The target was the alpha subunit of geranylgeranyl transferase type II from Rhodosorus marinus, or possibly one domain of it. Its site was a largely helical surface, with aromatic and aliphatic side chains interspersed among charged ones.

Target sequence: MAKSALEELRLMRRKHPNIDEVGLVHLPGEQYFLLEDEKLGIGVHIVKTIFLEARALLKKSTNEDEAENASFAAVLLNPDYSPAWTIRKDLVRNGFISESRELFVNAVVLCRSSKEFEPWAHRRFLLNRIEWTTKTREVEVGLCSKAAAAKGCNYYAWTHRIIVANSMSTDELLSENETVLQFLTLHVKDCSAWHYRRYLLQRLGRLNEDRFAEDVAKRYGESQSTKAHLKAIAQYQALMRTD

Starting sequence of the 66-residue minibinder: SRSRSRRILRKILRKLARLGFKNSPLFRFLFSQIFDFLESNDDDDDVEEFVVYVERMIDELLEMAQ

Co-folded model of the target and the binder:
């Protein structure tokens, strides 16, 4: 007898706990999934069935292992489905899922759906439950860079990044400034990235030293983002001259 | 509507000007995001979604300050 698509997903994830990316693919009707190098493809034709099965399972009493898998499928396919995020928070609070494991799973959801509020808010719930190190902040800003590069003008990712940067030391901010400069050379129209650069320059006391933005405007043409950035810098410089 | 949502954003912006400039880089960053959104005049932007985002971020930032 054919097992449900949701149950097949559960078994797949148990066998391959390190799946780090999930996407939708066209597959023959008998095939629900394709797994290649820790990348999971879900057949487009089964997506609705999986979501409906997951939602139905979450509404009735289930064991924690079934609830983990069903809530994962639900938030992966509909990232704003709040009841599933609530269940995942409960699984973390009761110790069924470690914070470290849930950060990994949350990153898989974000890889697919980074322009949604709920996945980022869930990540901050997890981060508030752990002690932060320099490595923690490095992982988070790397995730933000990846999300911002994949989908332009991602204010969800840049807001998360600034929350992380709020606790950075001067040395971490200097390193971050270099990373964001490299990002901007490839993404000159990303208005949120230019806002973040102004934040970093203010934290470092370097707001009046931004020849980079002038070079970008000169080389690639002025954009709304670079124009707004240079205007904000000029207004700050004018205020400093009247002190 | 788009017009009503933009009025809501301007109201929030004025409130943040009093709060965000004093003590919080996070509120100043949110202020800058709202300001640039209002100046963009891009008709393709989802103003209603952005209002919801802003309101939820304010709530989150206030809870963090406790």
């Amino acid at each position: 007898m054919a097992k449900s698509a949701l149950e097949e997903l559960r078994l797949m994830r148990r066998k391959h706990p390190n799946i780090d990316e999930v996407g939708l693919v066209h597959l023959p009707g008998e095939q629900y999934f394709l797994l290649e190098d820790e990348k999971l493809g879900i057949g487009v034709h089964i997506v609705k069935t999986i979501f409906l099965e997951a939602r139905a399972l979450l509404k009735k009493s289930t064991n924690e292992d079934e609830a983990e898998n069903a809530s994962f499928a639900a938030v992966l396919l509909n990232p704003d489905y709040s009841p599933a995020w609530t269940i995942r928070k409960d699984l973390v609070r009761n110790g069924f899922i470690s914070e470290s494991r849930e950060l990994f799973v949350n990153a898989v959801v974000l890889c697919r759906s980074s322009k949604e509020f709920e996945p980022w808010a869930h990540r901050r719930f997890l981060l508030n439950r752990i002690e932060w190190t320099t490595k923690t902040r490095e992982v988070e800003v790397g995730l933000c860079s990846k999300a911002a590069a994949a989908k332009g003008c991602n204010y969800y990712a840049w807001t998360h990044r600034i929350i992380v940067a709020n606790s950075m030391s001067t040395d971490e901010l200097l390193s971050e400034n270099e990373t964001v400069l490299q990002f901007l050379t490839l993404h000159v129209k990303d208005c949120s990235a230019w806002h973040y650069r102004r934040y970093l320059l203010q934290r470092l006391g370097r707001l009046n030293e931004d020849r980079f933005a002038e070079d970008v405007a000169k080389r690639y043409g002025e954009s709304q983002s670079t124009k707004a950035h240079l205007k904000a810098i000029a207004q700050y410089q004018a205020l400093m001259r009247t002190d | 509507s788009r017009s009503r949502s933009r009025r809501i954003l301007r109201k929030i912006l004025r409130k943040l000007a009093r709060l965000g400039f004093k003590n919080s880089p996070l509120f100043r960053f949110l202020f800058s995001q709202i300001f640039d959104f209002l100046e963009s005049n891009d008709d393709d932007d989802d103003v209603e979604e952005f209002v919801v985002y802003v309101e939820r971020m304010i709530d989150e930032l206030l809870e963090m300050a406790q």

All structures and binding outcomes described here were predicted by computation, and none was measured. The starting binder met the target through helices 2 and 3. Each design was made from the template, meaning the best design up to that point. Residues numbered above 100 belong to the target, and the rest to the binder.

Phe29→Trp, in helix 2, was computed to be neutral. Phe29 had rested against the target's Trp158, Thr159, Ile162 and His195, and the larger ring kept all but Trp158. The binder's Asp36 also lost its hydrogen bond to His195. The extra bulk appeared to be tolerated without benefit, and the template stayed as it was.

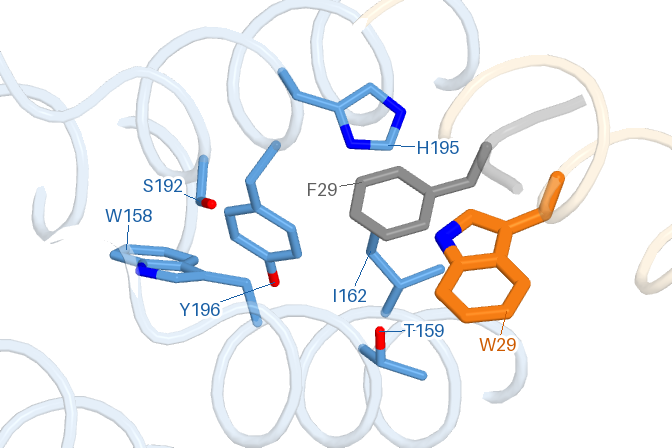
Phe29→Trp, with the old side chain in gray, the new one in orange, and target residues including Trp158, Ile162 and His195 in blue. Each close-up shows one of several predicted models, with close polar atoms joined by dashes; a bond that most other predictions lack is treated as absent in the text.

In helix 3, Met57→Ile was also computed to be neutral and was not kept. Both side chains lay against the target's Phe117 and Thr159, which suggested that a branched hydrophobic residue could cover this patch about as well as flexible methionine.

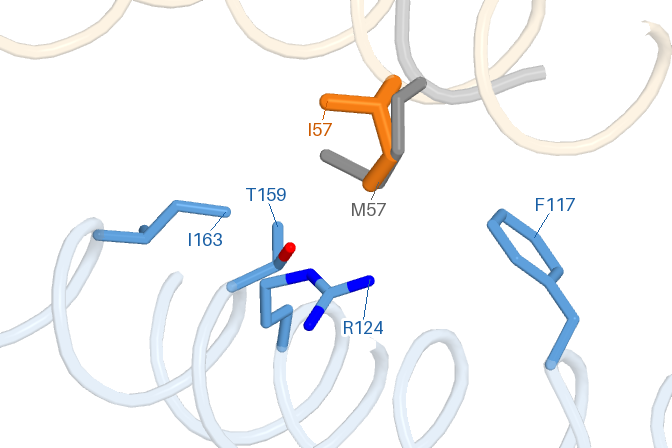
Met57→Ile beside target residues Phe117, Arg124, Thr159 and Ile163.

A design combining Glu39→Ile, Met57→Leu and Glu60→Pro was computed to be strongly unfavorable. The binder could no longer be placed reliably on the target. Glu39, in helix 2, had made no lasting contact, whereas Glu60 had formed a salt bridge with the target's Arg124. Proline removed that charge and may have distorted helix 3, although the three effects could not be separated.

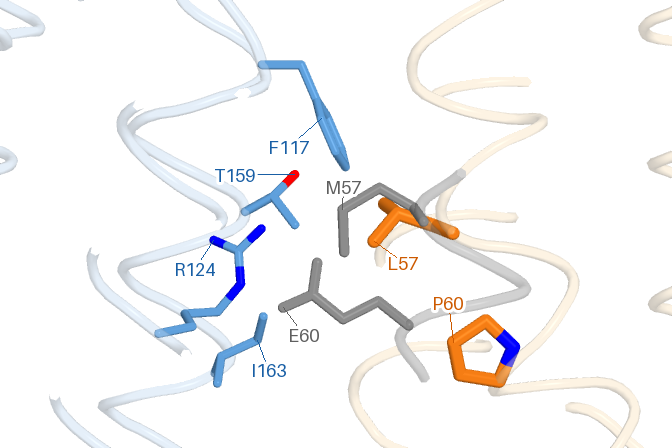
Met57→Leu and Glu60→Pro near the target's Phe117, Arg124 and Thr159.

Together, Ser32→Gly, Glu49→Leu and Met64→Phe were computed to be unfavorable. Gly32 exchanged serine's packing against the target's His195 for a backbone hydrogen bond. Leu49 could not make glutamate's hydrogen bond to Tyr156 and only grazed Tyr155 and Tyr156, while position 64 went from brushing Ile163 to brushing Asn166. The binder's Glu39 gained a salt bridge with Lys231, but the lost hydrogen bond or glycine's tendency to loosen a helix may have outweighed it.

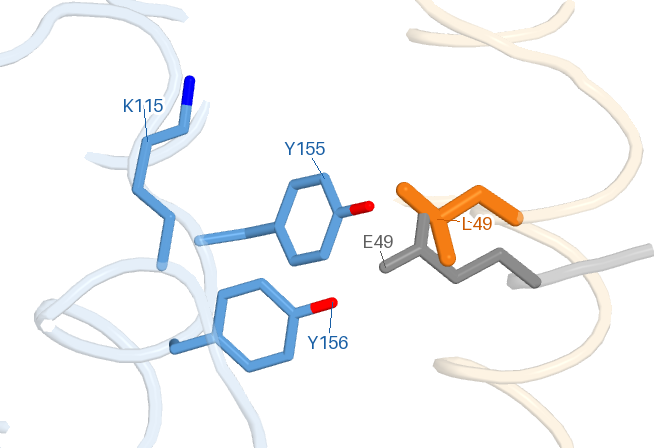
Glu49→Leu with the target's Lys115, Tyr155 and Tyr156.

The combination of Phe29→Leu, Glu49→Arg and Arg56→Ala was computed to be unfavorable. No dependable bound arrangement emerged. The replacements removed the ring at position 29, the acid that bonded to the target's Tyr156, and the arginine that lay on Phe117 and paired with Glu118. Any of these losses could have contributed.

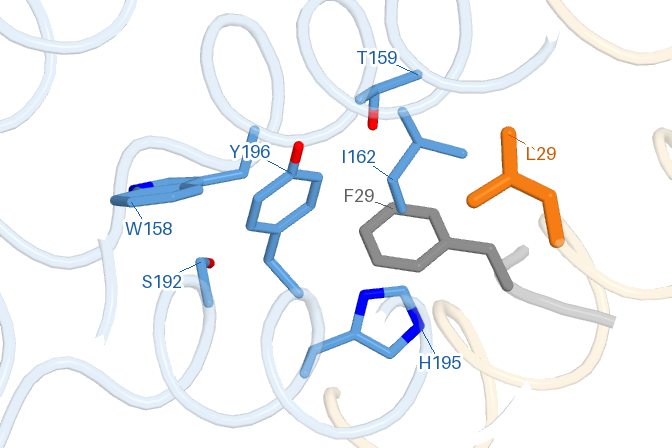
Phe29→Leu among target residues including Trp158, Thr159, Ile162 and His195.

On its own, Glu60→Lys was computed to be strongly unfavorable. The binder's position became uncertain. Glutamate had packed against the target's Arg124 and complemented its charge, so lysine probably turned an attraction into a repulsion.

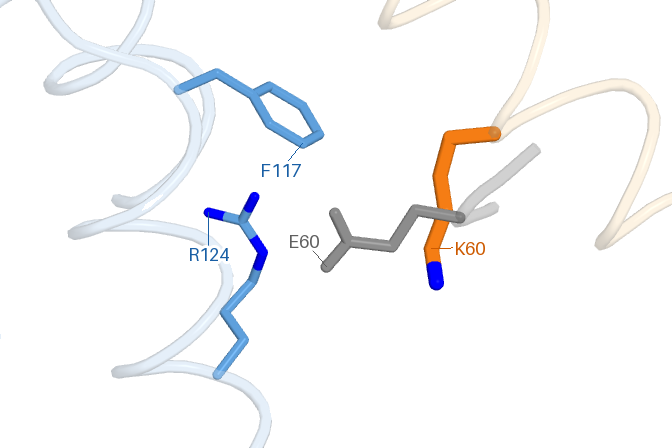
Glu60→Lys next to the target's Phe117 and Arg124.

Gln33→Ile, in helix 2, was computed to be neutral, leaving the template unchanged. Glutamine's hydrogen bond to the target's Thr159 gave way to glancing contacts with Tyr155, Ser192 and His195, and the binder's Met57 gained contact with Arg124. The bond seemed either dispensable or offset by these changes.

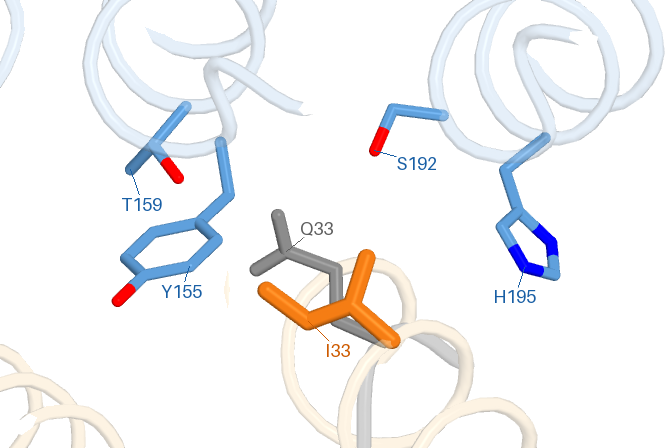
Gln33→Ile near target residues Tyr155, Thr159, Ser192 and His195.

The replacement Glu60→Ile was computed to be unfavorable. Isoleucine lost the salt bridge and only skimmed the target's Phe117 and Arg124. In helix 2, Leu26 lost contact with Ile163, Ser32 lost contact with His195, and Gln33 traded its bond to Thr159 for packing on His195. The penalty was smaller than with lysine, consistent with removal of the charge costing less than its reversal.

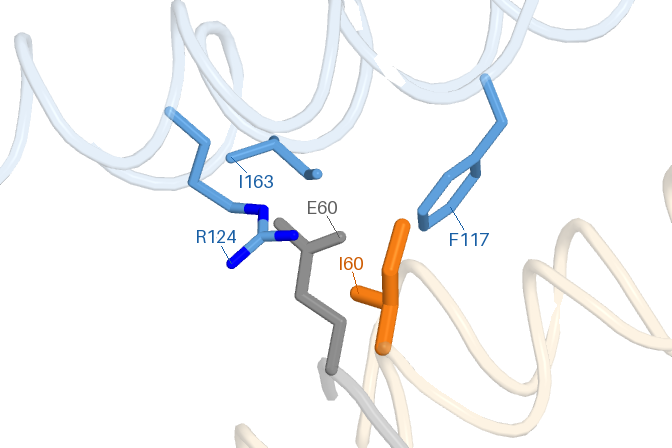
Glu60→Ile with target residues Phe117, Arg124 and Ile163.

One turn earlier in helix 3, Arg56→Glu was computed to be unfavorable. Glutamate still lay against the target's Phe117 and made a hydrogen bond to Tyr156, but the salt bridge with Glu118 was gone. The binder's Glu49 lost its own bond to Tyr156, Tyr53 came away from Phe117, and Gln33 again shifted from Thr159 to His195. Putting an acid near Glu118 was a likely source of the penalty.

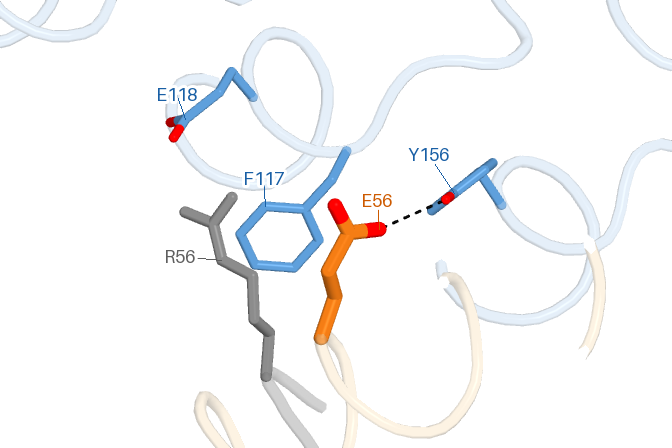
Arg56→Glu beside the target's Phe117, Glu118 and Tyr156.

Made together, Ser40→Ala, Phe50→Trp and Glu60→Lys were computed to be strongly unfavorable. The prediction gave no trustworthy complex. In the template, Ser40 had no stable partner and Phe50 leaned on the target's Tyr155. The charge reversal opposite Arg124 had produced a similar outcome alone, so little could be learned about the other two replacements.

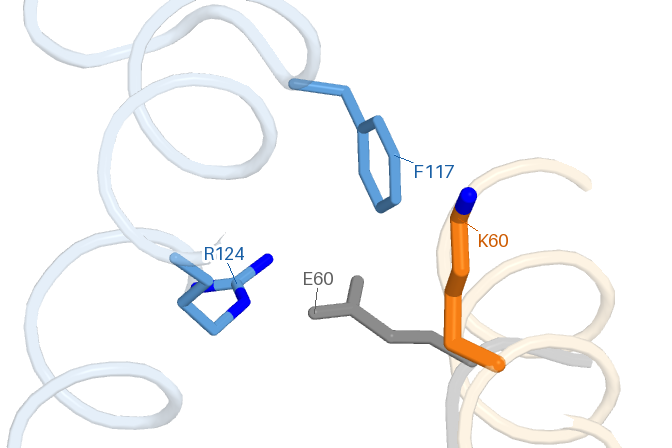
Glu60→Lys, overlaid on the template's pose, with the target's Phe117 and Arg124.

Pro25→Gln, early in helix 2, was computed to be neutral. Glutamine retained proline's contact with the target's Tyr199 and also reached Arg203, while the binder's Gln33 picked up His195. These added contacts brought no evident advantage, and the template kept its proline.

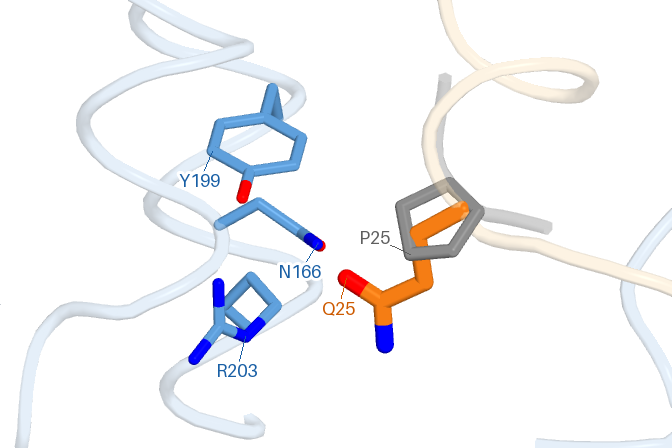
Pro25→Gln near target residues Asn166, Tyr199 and Arg203.

In the middle of helix 3, Tyr53→Val was computed to be strongly unfavorable. Tyrosine had nestled against the target's Phe117, Tyr155 and Tyr156 and hydrogen-bonded to Thr159. With valine, the binder had no well-defined placement. The short, branched side chain was probably unable to fill the space among those rings.

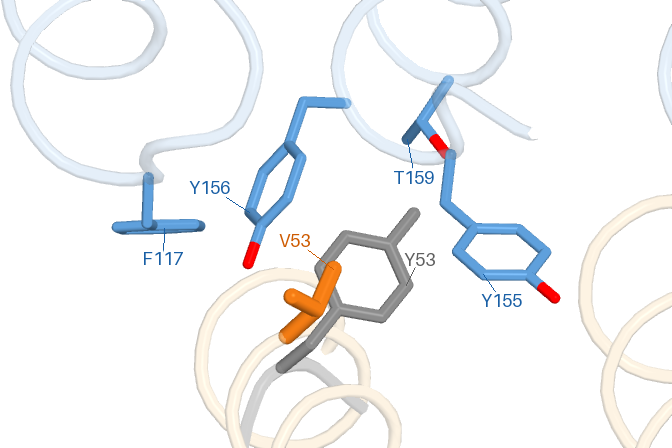
Tyr53→Val among the target's Phe117, Tyr155, Tyr156 and Thr159.

At the same position, Tyr53→Phe was computed to be favorable, and this design became the template. Phenylalanine preserved the contacts with the target's aromatic residues and packed against Thr159 in place of the hydrogen bond. The binder's Gln33 and Leu61 gained contacts with His195 and Ile163, respectively. Taken with the valine result, this suggested that the ring was what mattered, and that the hydroxyl's bond did not repay the cost of burying a polar group.

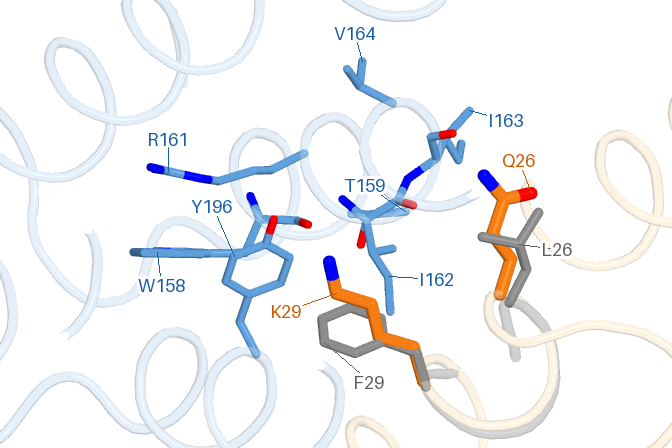
Phe29→Lys and Leu26→Gln, overlaid on the template's pose, near the target's Trp158, Thr159, Ile162 and Ile163.

Just before the Tyr53→Phe design, Leu26→Gln, Phe29→Lys and Glu60→Leu had been made together on the starting template and were computed to be strongly unfavorable. No reliable binding mode was found. Leu26 had covered the target's Ile162 and Ile163, next to Phe29, so this design put polar side chains on a hydrophobic patch while also removing the salt bridge to Arg124. Either change could have been costly.

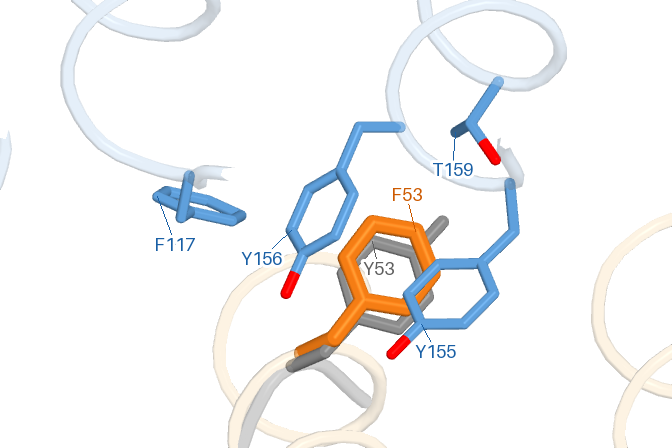
Tyr53→Phe among the target's Phe117, Tyr155, Tyr156 and Thr159.

Repeated on the Phe53 template, Phe29→Trp was again computed to be neutral and was not carried forward. Tryptophan stayed against the target's Thr159, Ile162 and His195 and added a hydrogen bond to His195. It gave up Trp158 and Tyr196, and the binder's Leu61 lost Ile163, so gains and losses may have cancelled.

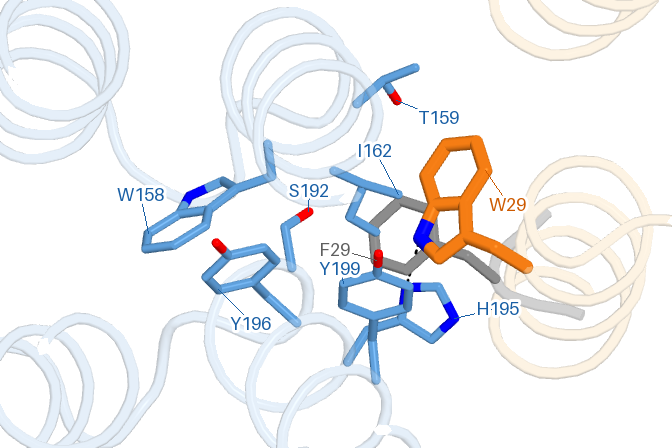
Phe29→Trp with target residues including Trp158, Ile162, His195 and Tyr196.

Three replacements in helix 2, Arg28→Phe, Phe29→Tyr and Ser32→Asp, were jointly computed to be favorable and entered the template. Where Arg28 had only brushed the target's Gln202, Phe28 lay against Arg198, Gln202 and Tyr236. Tyr29 kept Thr159, Ile162 and His195 and added a hydrogen bond to Thr159, but lost Trp158 and Tyr196. Position 32 moved from packing on His195 to a salt bridge with Arg198. Elsewhere in the binder, Pro25 gained Arg203 and Leu61 lost Ile163. Offering Arg198 a ring and an acid, while removing a nearby positive charge, plausibly helped, though no replacement was tested alone.

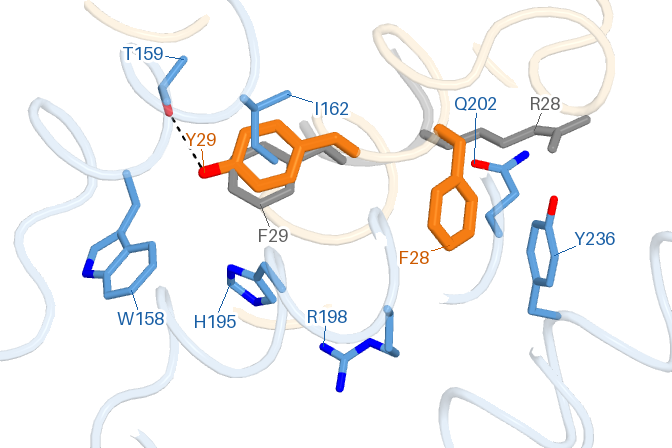
Phe29→Tyr and Arg28→Phe with target residues including Thr159, His195, Arg198, Gln202 and Tyr236.

A design with Lys11→Glu, Tyr29→Leu and Asp36→Thr was computed to be favorable and became the template. Position 11, in helix 1, had no persistent target contact before or after. Leu29 left the target's Thr159 and His195 and sat on Ile162 and Ile163, a natural match for an aliphatic side chain. Asp36 had bonded to His195 and paired with Arg198, whereas Thr36 hydrogen-bonded to Arg198 and packed against Ala228 and Ala232. The binder's Phe35 also reached Ala232, while Pro25 lost Arg203 and Leu26 lost Ile162 and Asn166. Helix 2 may have settled better against the alanines, but the gain could not be assigned to one replacement.

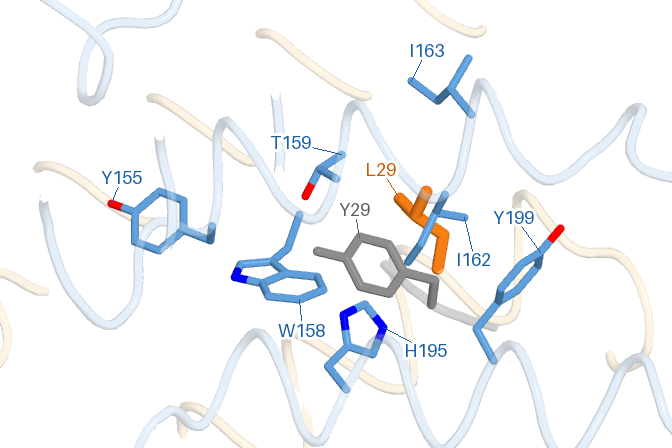
Tyr29→Leu near target residues including Thr159, Ile162, Ile163 and His195.

On this template, Pro25→Gln was computed to be unfavorable. Proline had rested on the target's Asn166, and glutamine went to Arg203 instead. The binder's Phe28 lost Arg198 and Tyr199, and Phe31 lost Leu239, although Leu29 gained His195 and Asp32 bonded to Tyr236. The same replacement had been neutral earlier, so its cost here may have come from disturbing aromatic packing that the starting binder lacked.

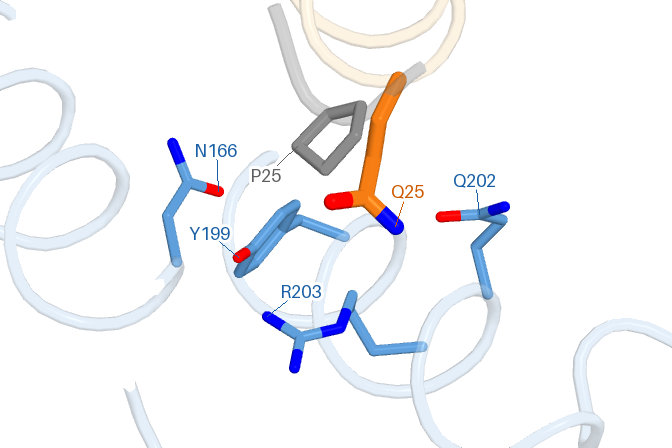
Pro25→Gln beside the target's Asn166, Tyr199, Gln202 and Arg203.

The best design overall carried Lys11→Glu, Arg28→Phe, Phe29→Leu, Ser32→Asp, Asp36→Thr and Tyr53→Phe. It was computed to be far more favorable than the start, with a confidently predicted interface.

Its sequence: SRSRSRRILREILRKLARLGFKNSPLFFLLFDQIFTFLESNDDDDDVEEFVVFVERMIDELLEMAQ

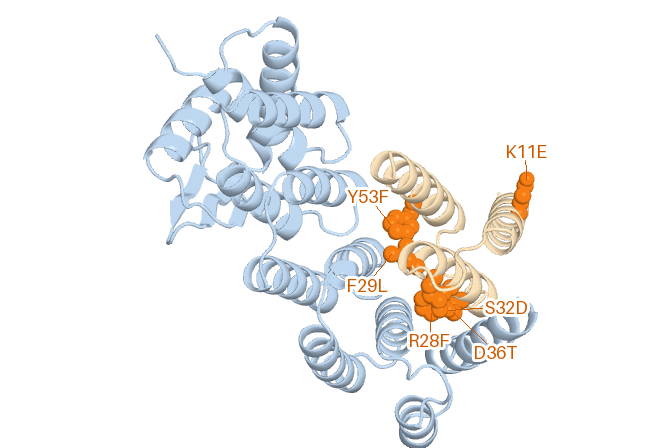
The final complex, with the target in pale blue, the binder in pale orange and side chains that differ from the start as orange spheres.

On binder helix 3, the predictions favored an aromatic ring at position 53, preferably phenylalanine, among the target's Phe117, Tyr155 and Tyr156. They also favored complementary charges beside it, with Arg56 facing Glu118 and Glu60 facing Arg124. Methionine or isoleucine served at 57, and the best design retained Glu49 and Phe50 against the target's tyrosines.

On helix 2, where the gains came only from combined replacements, the predictions favored an aromatic residue at 28 and an acid at 32 around the target's Arg198, a hydrophobic side chain at 29 against Ile162, and threonine at 36 near Ala228 and Ala232. Proline at 25 was preferred to glutamine once that arrangement was in place. The clearest things to avoid were a small side chain at 53, loss or reversal of the charge at 60, and an acid at 56. With less certainty, the predictions also disfavored glycine or proline within the contacting helices, and strongly polar residues at 26 and 29.